Mapping a binder onto the Ner winged helix-turn-helix protein

The binder in this talk covered a mostly helical face of the Ner winged helix-turn-helix DNA-binding domain-containing protein from BD1-7 clade bacterium. At one edge of that face lay acidic D62, beside A63. In the middle ran a basic stretch, K25 and R26, next to the small, greasy C27, A32 and L33. The far side held W14, E22, V66, P67 and E70. Every structure and every effect on binding described here was computed from models, and none has been tested at the bench.

Target sequence: MSKLETTHSPAEDWHPEDIKAEIRKRCGSVAALAQANGYEKPRTFLNVLRMKYPKVEAIIADAIGVPAAEIWPSRYQDPIKIRPLNHRSVA

The binder was an antibody Fv, with heavy chain HC and light chain LC, each counted sequentially from its first residue.

Starting design: VH: QVKLQQSGAEFVKAGASVKLSCKTSGYRSTTRPLHWVKQSPGQGLEWIGEILPSVGFANYNQKFKGKATLTVDKSSSTAYMHLNSLTSEDSAVYYCTSLGITESSWGQGTTVTVSS VL: DIELTQSPLSLPVSLGDQASISCTSSQSVSSRSPINYFHWYLQKPGQSPKLLIYTVSNRASGVPDRFSGSGSGTDFTLKISRVEAADLGIYFCSQLSDVEVTFGGGTKLEIK

Predicted structure:
């Protein structure tokens, strides 16, 4: 059903094909997004699907309209950054 | 933070066209999608479409294809929505907005009044 | 196409009352979509809509803790524990699925 909330588990990174599909839906092509951001060829944007590149990750995340940490949780997970679990229920 | 300033009210006759503007500024205002939303009197909000300013690529709600055309002028950081063949059903407040996941910014709205 | 149905359409209250607004989606926008977000907006009289609750239950910046959101599947609820004059206006639920955005029909919170 709906998985609108998780509190403890690391979410999985989006599948590379899902990322490319979302770019194509919003930009026409990966190449169009790359060129709009000063990259003549899309290779750097395609490489980010396998390896970290925070600058390009931010460009892709902005274009899709989803935070980069939601697209690539494994790249942005801060193991110390945990919200208090019962903060709102104490009231 | 994205800031959005919309053009002033429009009073137009049925059959005419109108071009509404939305000037964008602020952090990442050109790299994030800009949405347009219609609010008719006594009705809820209707999503018209989105455009990515840096690329100029637009997506539309099927209901508004043929009615609305979204464009951007990068040099002036201004997005436009052209509405054609206006009828009384097009009388509404139109918003441009950055519909983010954890925050959103909305323009002040532009009222379009269509008379017969 | 996704439809969002809000209930009630009008909610008269006295200041200090609790308030509860429902929103039902015509279909759960499946867990298989990587983009599937549910939000609440408040439009105060004479103002543009503002984000109130994002991703079901998270309060937007500056939103008091008397506002809470909950739900799963197709059914979602917004609660206000003690209504204040500043809370009056029209509440909209919204679902972003893939590139499409859908809004509920609105619930007007007003004084009896």
């Amino acid at each position: 059903m709906s998985k609108l909330e998780t509190t403890h588990s690391p979410a999985e990174d989006w599948h590379p094909e899902d990322i490319k599909a979302e770019i194509r839906k919003r930009c026409g092509s990966v190449a169009a997004l790359a060129q709009a951001n000063g990259y003549e060829k899309p290779r750097t944007f395609l490489n980010v699907l396998r390896m970290k590149y925070p600058k390009v990750e931010a460009i892709i995340a902005d274009a899709i309209g989803v935070p980069a940490a939601e697209i690539w949780p494994s790249r942005y997970q801060d193991p110390i950054k945990i919200r208090p679990l019962n903060h709102r229920s104490v009231a | 933070q994205v800031k959005l300033q919309q053009s002033g009210a429009e009073f137009v006759k049925a059959g005419a066209s109108v071009k509404l503007s939305c000037k964008t500024s602020g952090y990442r205002s050109t790299t994030r999608p800009l949405h347009w939303v219609k609010q008719s009197p006594g009705q809820g909000l209707e999503w018209i479409g989105e455009i990515l300013p840096s690329v100029g690529f637009a997506n539309y709600n099927q209901k508004f294809k043929g009615k609305a055309t979204l464009t951007v002028d990068k040099s002036s950081s201004t997005a436009y929505m052209h509405l054609n063949s206006l009828t009384s059903e097009d009388s509404a407040v139109y918003y441009c907005t950055s519909l983010g996941i954890t925050e959103s910014s909305w323009g002040q709205g532009t009222t379009v009044t269509v008379s017969s | 196409d996704i439809e969002l149905t809000q209930s009630p359409l009008s909610l008269p209250v006295s200041l200090g009352d609790q308030a509860s607004i429902s929103c039902t989606s015509s279909q759960s926008v499946s867990s298989r979509s990587p983009i599937n977000y549910f939000h609440w907006y408040l439009q105060k009289p004479g103002q543009s809509p503002k984000l109130l609750i994002y991703t079901v239950s998270n309060r937007a910046s500056g939103v008091p803790d008397r506002f809470s959101g909950s739900g799963s599947g197709t059914d979602f609820t917004l609660k206000i524990s003690r209504v204040e004059a500043a809370d009056l206006g029209i509440y909209f639920c919204s679902q972003l699925s893939d590139v499409e955005v859908t809004f509920g029909g609105g619930t007007k919170l007003e004084i009896k």

In the starting model, HC R28, T31 and R32 gathered around D62, HC L52 and F57 covered A63 and the R26-C27-G28 stretch, and LC I35 and Y37 lay against V66. Each trial changed the incumbent, the best design so far.

1. The first trial joined two HC mutations, R32Q in CDR-H1 and S54Y in CDR-H2. The R32Q+S54Y variant is predicted to show far weaker binding than the incumbent, which stayed in place. R32 had formed a salt bridge with the target's D62, while S54 only brushed A36. The new complex could not be modelled with confidence, so its contacts are unknown. Glutamine carries no charge, so losing the pairing with D62 may have contributed, but the two mutations were not separated.

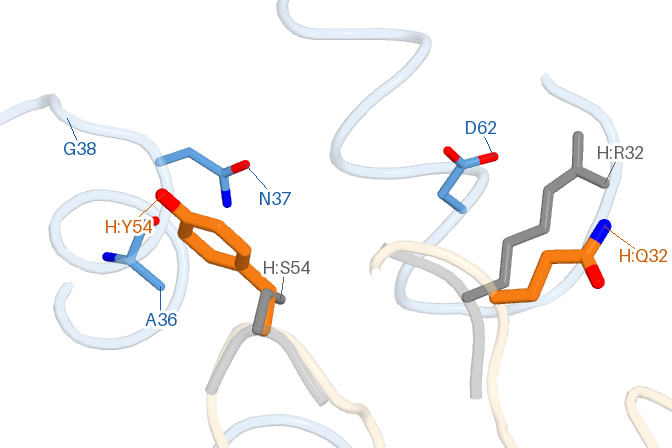
HC R32Q+S54Y laid onto the earlier design's pose, with the old side chains in gray, the new ones in orange and target residues A36, N37, G38 and D62 in blue. The close-ups each come from a single predicted structure, whose polar contacts are dashed; the description keeps to bonds found in a majority of the models.

2. Next came HC S54D in CDR-H2 with LC V99L in CDR-L3. Once this variant is considered, binding to the target is expected to decrease greatly relative to the incumbent, which was kept. V99 had rested on the target's K25 and R26, and S54 had made only a slight contact with A36. No reliable placement emerged for the variant. Aspartate may have been a poor neighbor for nonpolar A36, though the blame cannot be divided between the two.

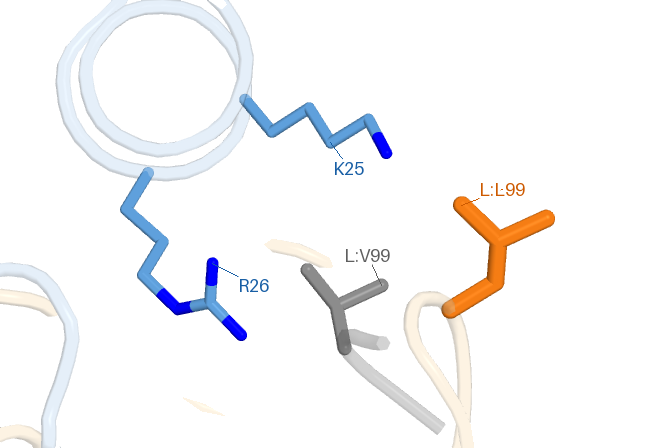
LC V99L laid onto the earlier design's pose, near target residues K25 and R26.

3. A single mutation followed, LC S31F in CDR-L1. When introduced into this binder, S31F is predicted to impair binding to the target severely, and the incumbent was retained. S31 had no lasting contact with the target, and the model of F31 was too uncertain to read. The contacts therefore do not explain the loss.

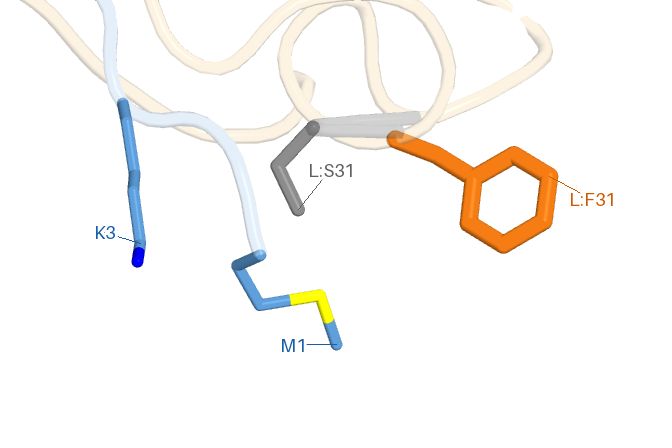
LC S31F laid onto the earlier design's pose, near target residues M1 and K3.

4. The fourth trial paired HC L52Y in CDR-H2 with HC I101L in CDR-H3. Predicted binding of the target after L52Y+I101L deteriorated sharply, so the incumbent did not change. L52 had sat against the target's A63, and I101 against P67. The variant's pose was not trustworthy. Tyrosine is bulkier and more polar than leucine, which may not have suited the spot by A63, but I101L could equally have mattered.

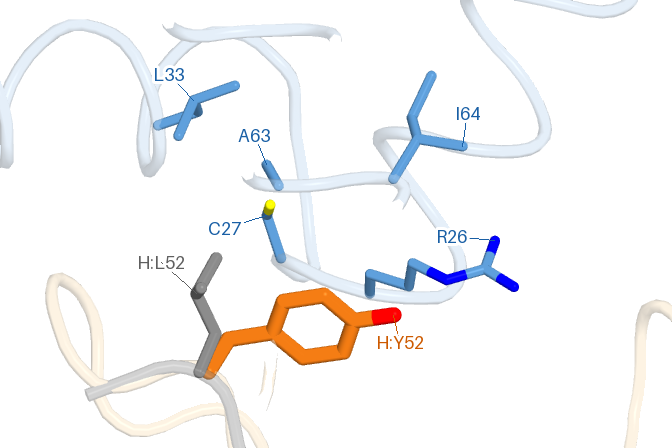
HC L52Y laid onto the earlier design's pose, near target residues R26, C27, L33, A63 and I64.

5. Three mutations came together here: HC E50K and HC F57N in CDR-H2, and LC S57T in CDR-L2. Binding to the target was what was examined for this variant, and the predicted result was a large loss relative to the incumbent, which remained. E50 had formed a salt bridge with the target's R26, F57 had covered R26, C27 and G28, and LC S57 had touched nothing. The new arrangement could not be resolved. Lysine would put like charge near R26, a plausible part of the trouble.

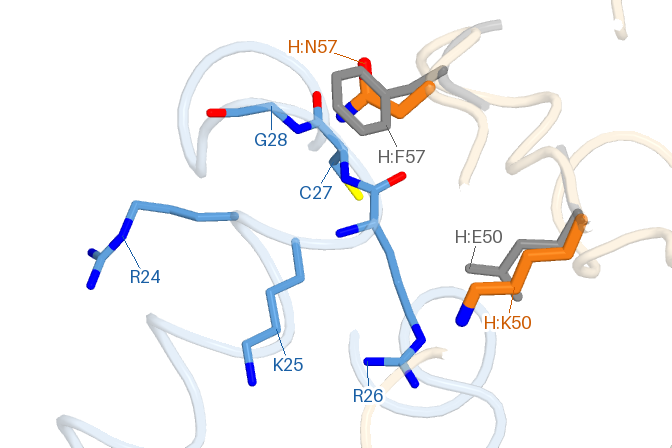
HC E50K+F57N laid onto the earlier design's pose, near target residues R24, K25, R26, C27 and G28.

6. HC S54Y returned, this time with LC Y37W in CDR-L1. The S54Y+Y37W variant is expected to show far weaker predicted binding than the incumbent, which held its place. Y37 had leaned on the target's V66 and hydrogen-bonded to E70, while S54 just grazed A36. The modelled complex was again unreliable. Tryptophan lacks tyrosine's hydroxyl, so the link to E70 may have been lost, but S54Y was also present.

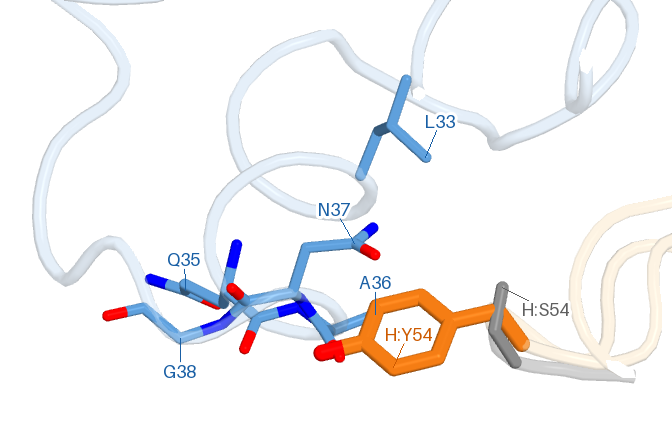
HC S54Y laid onto the earlier design's pose, near target residues L33, Q35, A36, N37 and G38.

7. The seventh trial made one mutation, LC P34E in CDR-L1. Once P34E is considered, binding to the target is expected to decrease greatly relative to the incumbent, which was not replaced. P34 had made a marginal contact with the target's E22. In the new model E34 had no stable contact, the binder shifted, and LC Y37 came away from V66. Placing a negative charge near acidic E22 may have driven the two surfaces apart.

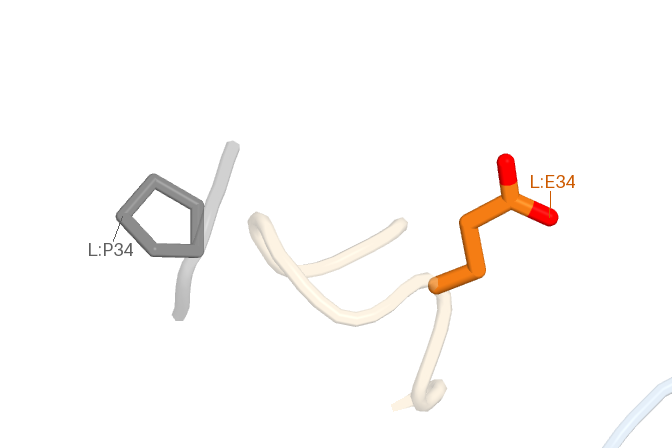
LC P34E, with the old binder laid onto the new pose and no target residue close enough to be drawn.

8. Three HC mutations were combined: R32K in CDR-H1 with L52E and S54W in CDR-H2. When introduced into this binder, R32K+L52E+S54W is predicted to impair binding severely, and the incumbent stayed. R32 had paired with the target's D62, L52 had covered A63, and S54 had skimmed A36. The variant gave no dependable pose. Lysine keeps the positive charge, so L52E, a charge set against nonpolar A63, is a reasonable suspect, though not an isolated one.

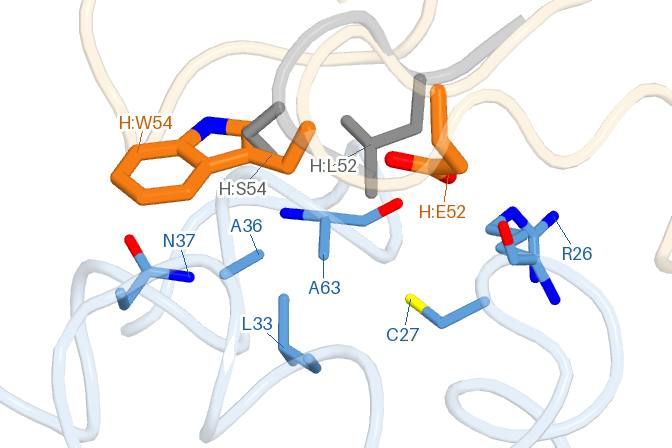
HC L52E+S54W laid onto the earlier design's pose, near target residues R26, C27, L33, A36, N37 and A63.

9. This trial changed LC alone: S28N in CDR-L1, Y54R in the framework and D98E in CDR-L3. Predicted binding of the target after S28N+Y54R+D98E deteriorated sharply, and the incumbent carried on. S28 and Y54 had no steady target contacts. D98 had a salt bridge with K25 and a hydrogen bond from its own backbone to R26, but it also sat close to like-charged E22. The modelling did not settle on a pose. Glutamate keeps the negative charge near E22, which may have been unhelpful.

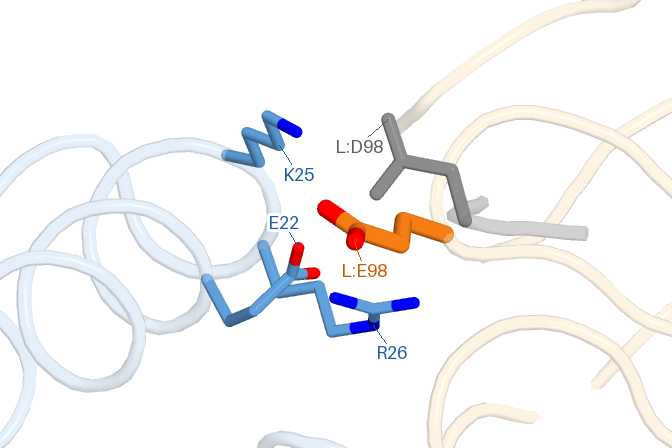
LC D98E laid onto the earlier design's pose, near target residues E22, K25 and R26.

10. The same CDR-L3 position was then changed alone, LC D98G. Binding to the target was what was examined for D98G, and the predicted result was a gain over the incumbent, so D98G was carried forward. The side chain's salt bridge with the target's K25 disappeared, while the backbone hydrogen bond to R26 survived. Relief from the repulsion by E22 probably outweighed the lost salt bridge.

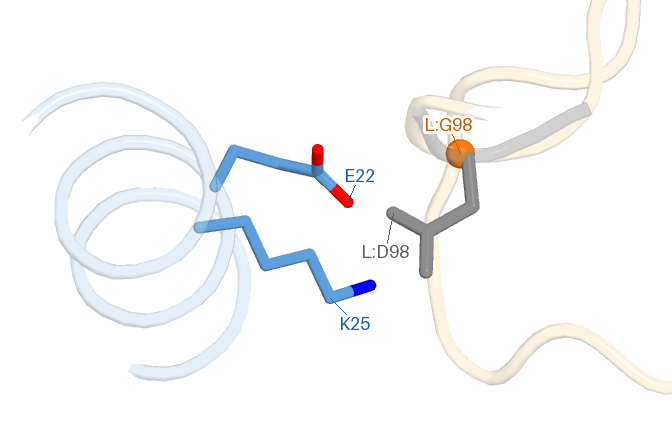
LC D98G, near target residues E22 and K25.

11. On the D98G design, HC F57D in CDR-H2 was joined by LC P34H in CDR-L1 and LC V99Q in CDR-L3. This variant is predicted to show far weaker binding than the incumbent, which was kept. F57 had covered the target's R26, C27 and G28, P34 now lay against W14 and D18, and V99 rested on K25 and R26. The new pose was too doubtful to interpret. All three mutations replaced nonpolar side chains with polar ones, which may have cost packing.

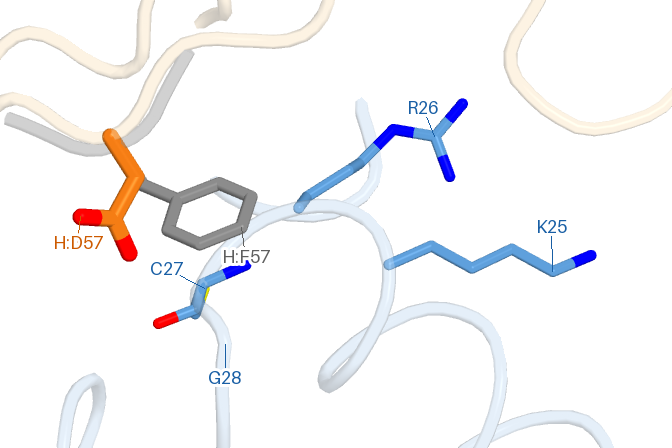
HC F57D laid onto the earlier design's pose, near target residues K25, R26, C27 and G28.

12. HC R32H in CDR-H1 was combined with LC S33K in CDR-L1 and LC Q95M in CDR-L3. Once this variant is considered, binding to the target is expected to decrease relative to the incumbent, which remained. H32 still lay against the target's D62 and reached G65, but the salt bridge was gone. K33 rested on W14 in place of S33's hydrogen bond to E22, and M95, like Q95, touched nothing. The pose moved, and LC I35 left V66. Histidine's weaker positive charge may have contributed.

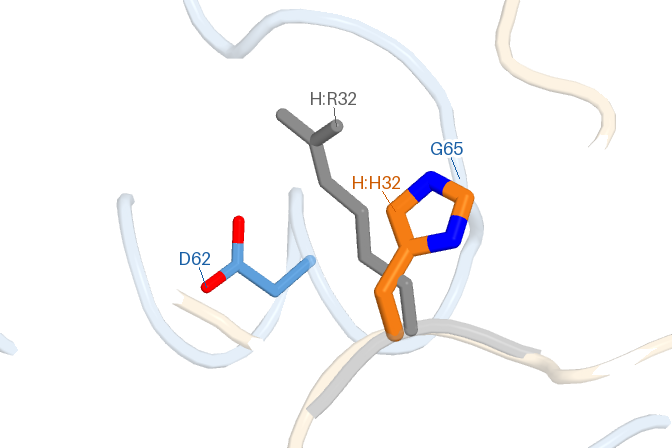
HC R32H, near target residues D62 and G65.

13. One mutation was tried in CDR-H2, HC E50W. When introduced into this binder, E50W is predicted to impair binding severely, and the incumbent was unchanged. E50 had formed a salt bridge with the target's R26, and W50 could not be placed with confidence. Tryptophan is large and uncharged, so it probably could not replace that pairing.

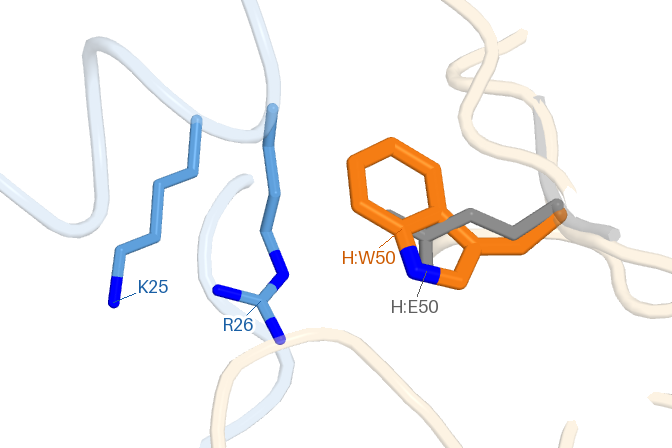
HC E50W laid onto the earlier design's pose, near target residues K25 and R26.

14. HC R32H came back with two CDR-L1 mutations, LC R32K and LC F38V. Predicted binding of the target after this combination deteriorated sharply, and the incumbent stood. HC H32 kept packing against D62 and hydrogen-bonded to it, but lost R32's salt bridge. Neither LC position had steady target contacts before or after, although the pose shifted. The weakened charge pairing at D62 may be part of the answer, but the contacts do not account for so large a drop.

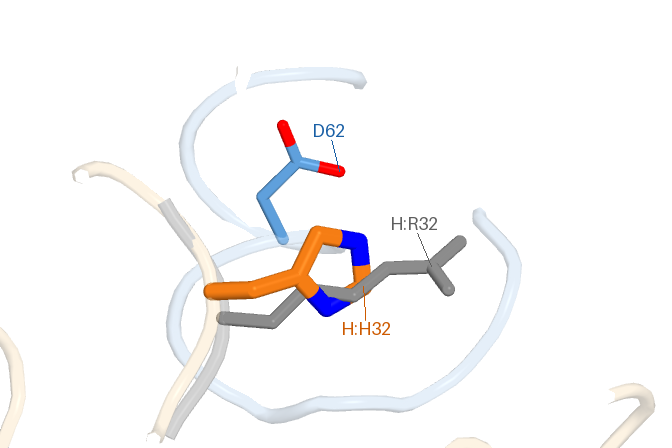
HC R32H, near target residue D62.

15. The next mutation stood alone in CDR-H2, HC N59Q. Binding to the target was what was examined for N59Q, and the predicted result was parity with the incumbent, which was retained. The side chain of N59 had hydrogen-bonded to the backbone of the target's K25. Q59 kept that bond and added packing on K25. The two side chains carry the same amide group, which probably explains the tie.

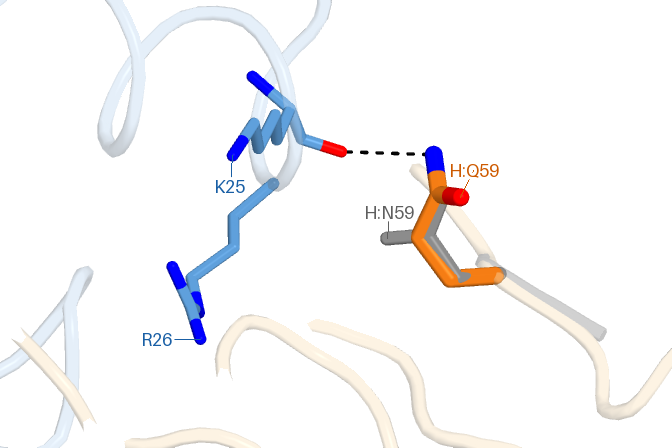
HC N59Q, near target residues K25 and R26.

16. Two neighbors in CDR-H3 changed together, HC I101Y and HC T102Y. The I101Y+T102Y variant is predicted to show stronger binding than the incumbent, and it took over that role. I101 had rested on the target's V66 and P67. Y101 kept both and added packing and a hydrogen bond to E70, while Y102, where T102 had been idle, covered P67. The pose also shifted. Larger aromatic side chains probably suited this nonpolar patch, but the pair was not split.

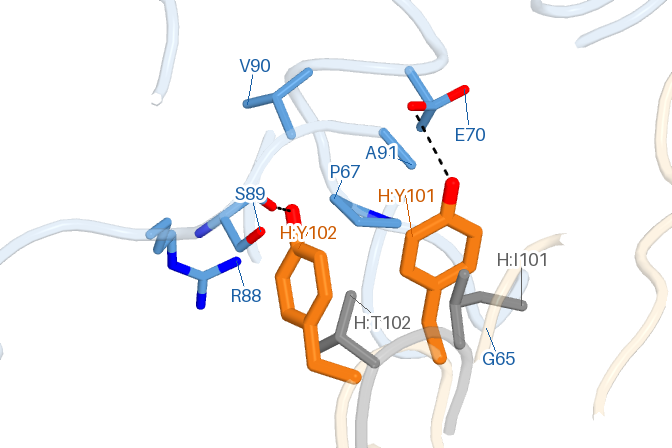
HC I101Y+T102Y, with the old binder laid onto the new pose, near target residues G65, P67, E70, R88, S89, V90 and A91.

17. HC G100F in CDR-H3 was then added with LC G98N in CDR-L3. Once this variant is considered, binding to the target is expected to stay level with the incumbent, which was kept. F100 covered G65, V66 and P67, where G100 had made no steady contact. N98 gained a hydrogen bond and packing with K25 and kept the backbone bond to R26. HC Y101 also gained a backbone bond with G65 as the pose shifted. The contacts do not show why these additions brought no net gain.

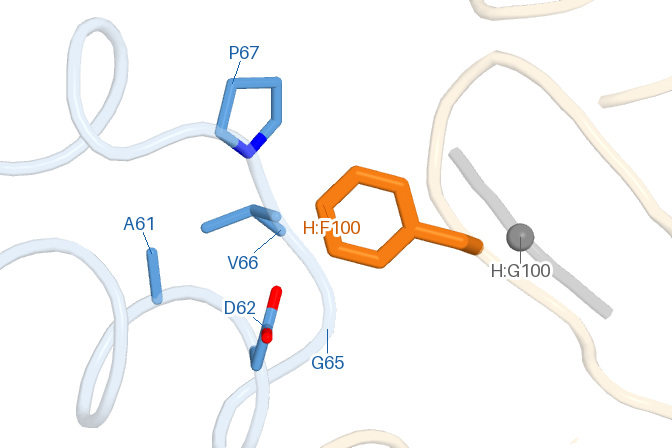
HC G100F, near target residues A61, D62, G65, V66 and P67.

18. HC G100F was tried again, with LC S33Y in CDR-L1 and LC L96I in CDR-L3. When introduced into this binder, G100F+S33Y+L96I is predicted to improve binding to the target, and it became the incumbent. F100 again covered G65, V66 and P67. Y33 kept S33's hydrogen bond to E22 and packed on W14, D18 and E22, while residue 96 stayed clear of the target. The pose shifted: LC R32 reached the backbone of E12, but HC Y101 lost its hydrogen bond to E70 and LC P34 left W14. Y33's broader aromatic contact probably helped, though the trio was not separated.

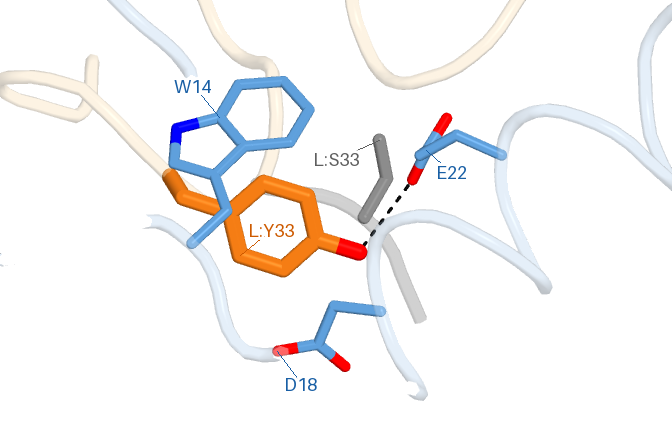
LC S33Y, with the old binder laid onto the new pose, near target residues W14, D18 and E22.

That last variant was the overall best, with predicted binding far stronger than the starting design's.

Final design: VH: QVKLQQSGAEFVKAGASVKLSCKTSGYRSTTRPLHWVKQSPGQGLEWIGEILPSVGFANYNQKFKGKATLTVDKSSSTAYMHLNSLTSEDSAVYYCTSLFYYESSWGQGTTVTVSS VL: DIELTQSPLSLPVSLGDQASISCTSSQSVSSRYPINYFHWYLQKPGQSPKLLIYTVSNRASGVPDRFSGSGSGTDFTLKISRVEAADLGIYFCSQISGVEVTFGGGTKLEIK

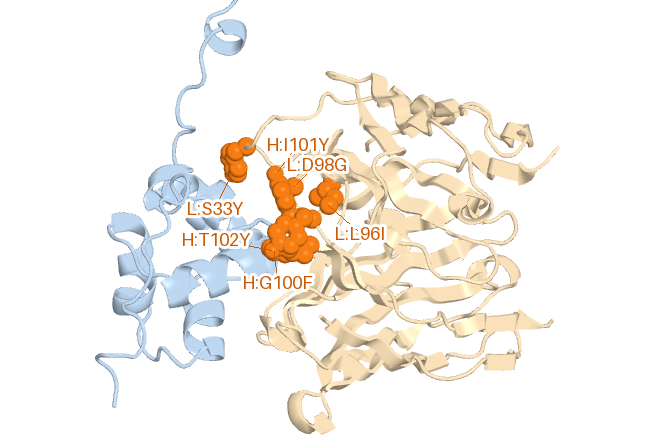
The whole final complex, with the target in pale blue, the binder in pale orange and the side chains that differ from the start as orange spheres.

What did this target want from a binder, as far as the predictions go? Around D62 they favor positive charge, from HC R28 and R32. Every replacement tried at R32 lost ground, though always in company. Near A63 and the R26-C27-G28 stretch they favor keeping nonpolar HC L52 and F57, since the polar or charged substitutes appeared only in losing combinations. HC E50 is best left alone: tryptophan by itself was costly, even though E50's salt bridge with R26 is absent from the final model. At HC 59, an amide side chain that reaches the backbone of K25 is enough.

Over G65, V66 and P67, aromatic residues at HC 100 to 102 look favorable, although F100 gave no gain in one of its two pairings. By W14, D18 and E22, tyrosine at LC 33 looks promising, with its share of the credit unsettled. The clearest warning concerns negative charge facing E22: in the predictions, removing it at LC 98 helped, and adding it at LC 34 hurt, each as a single mutation.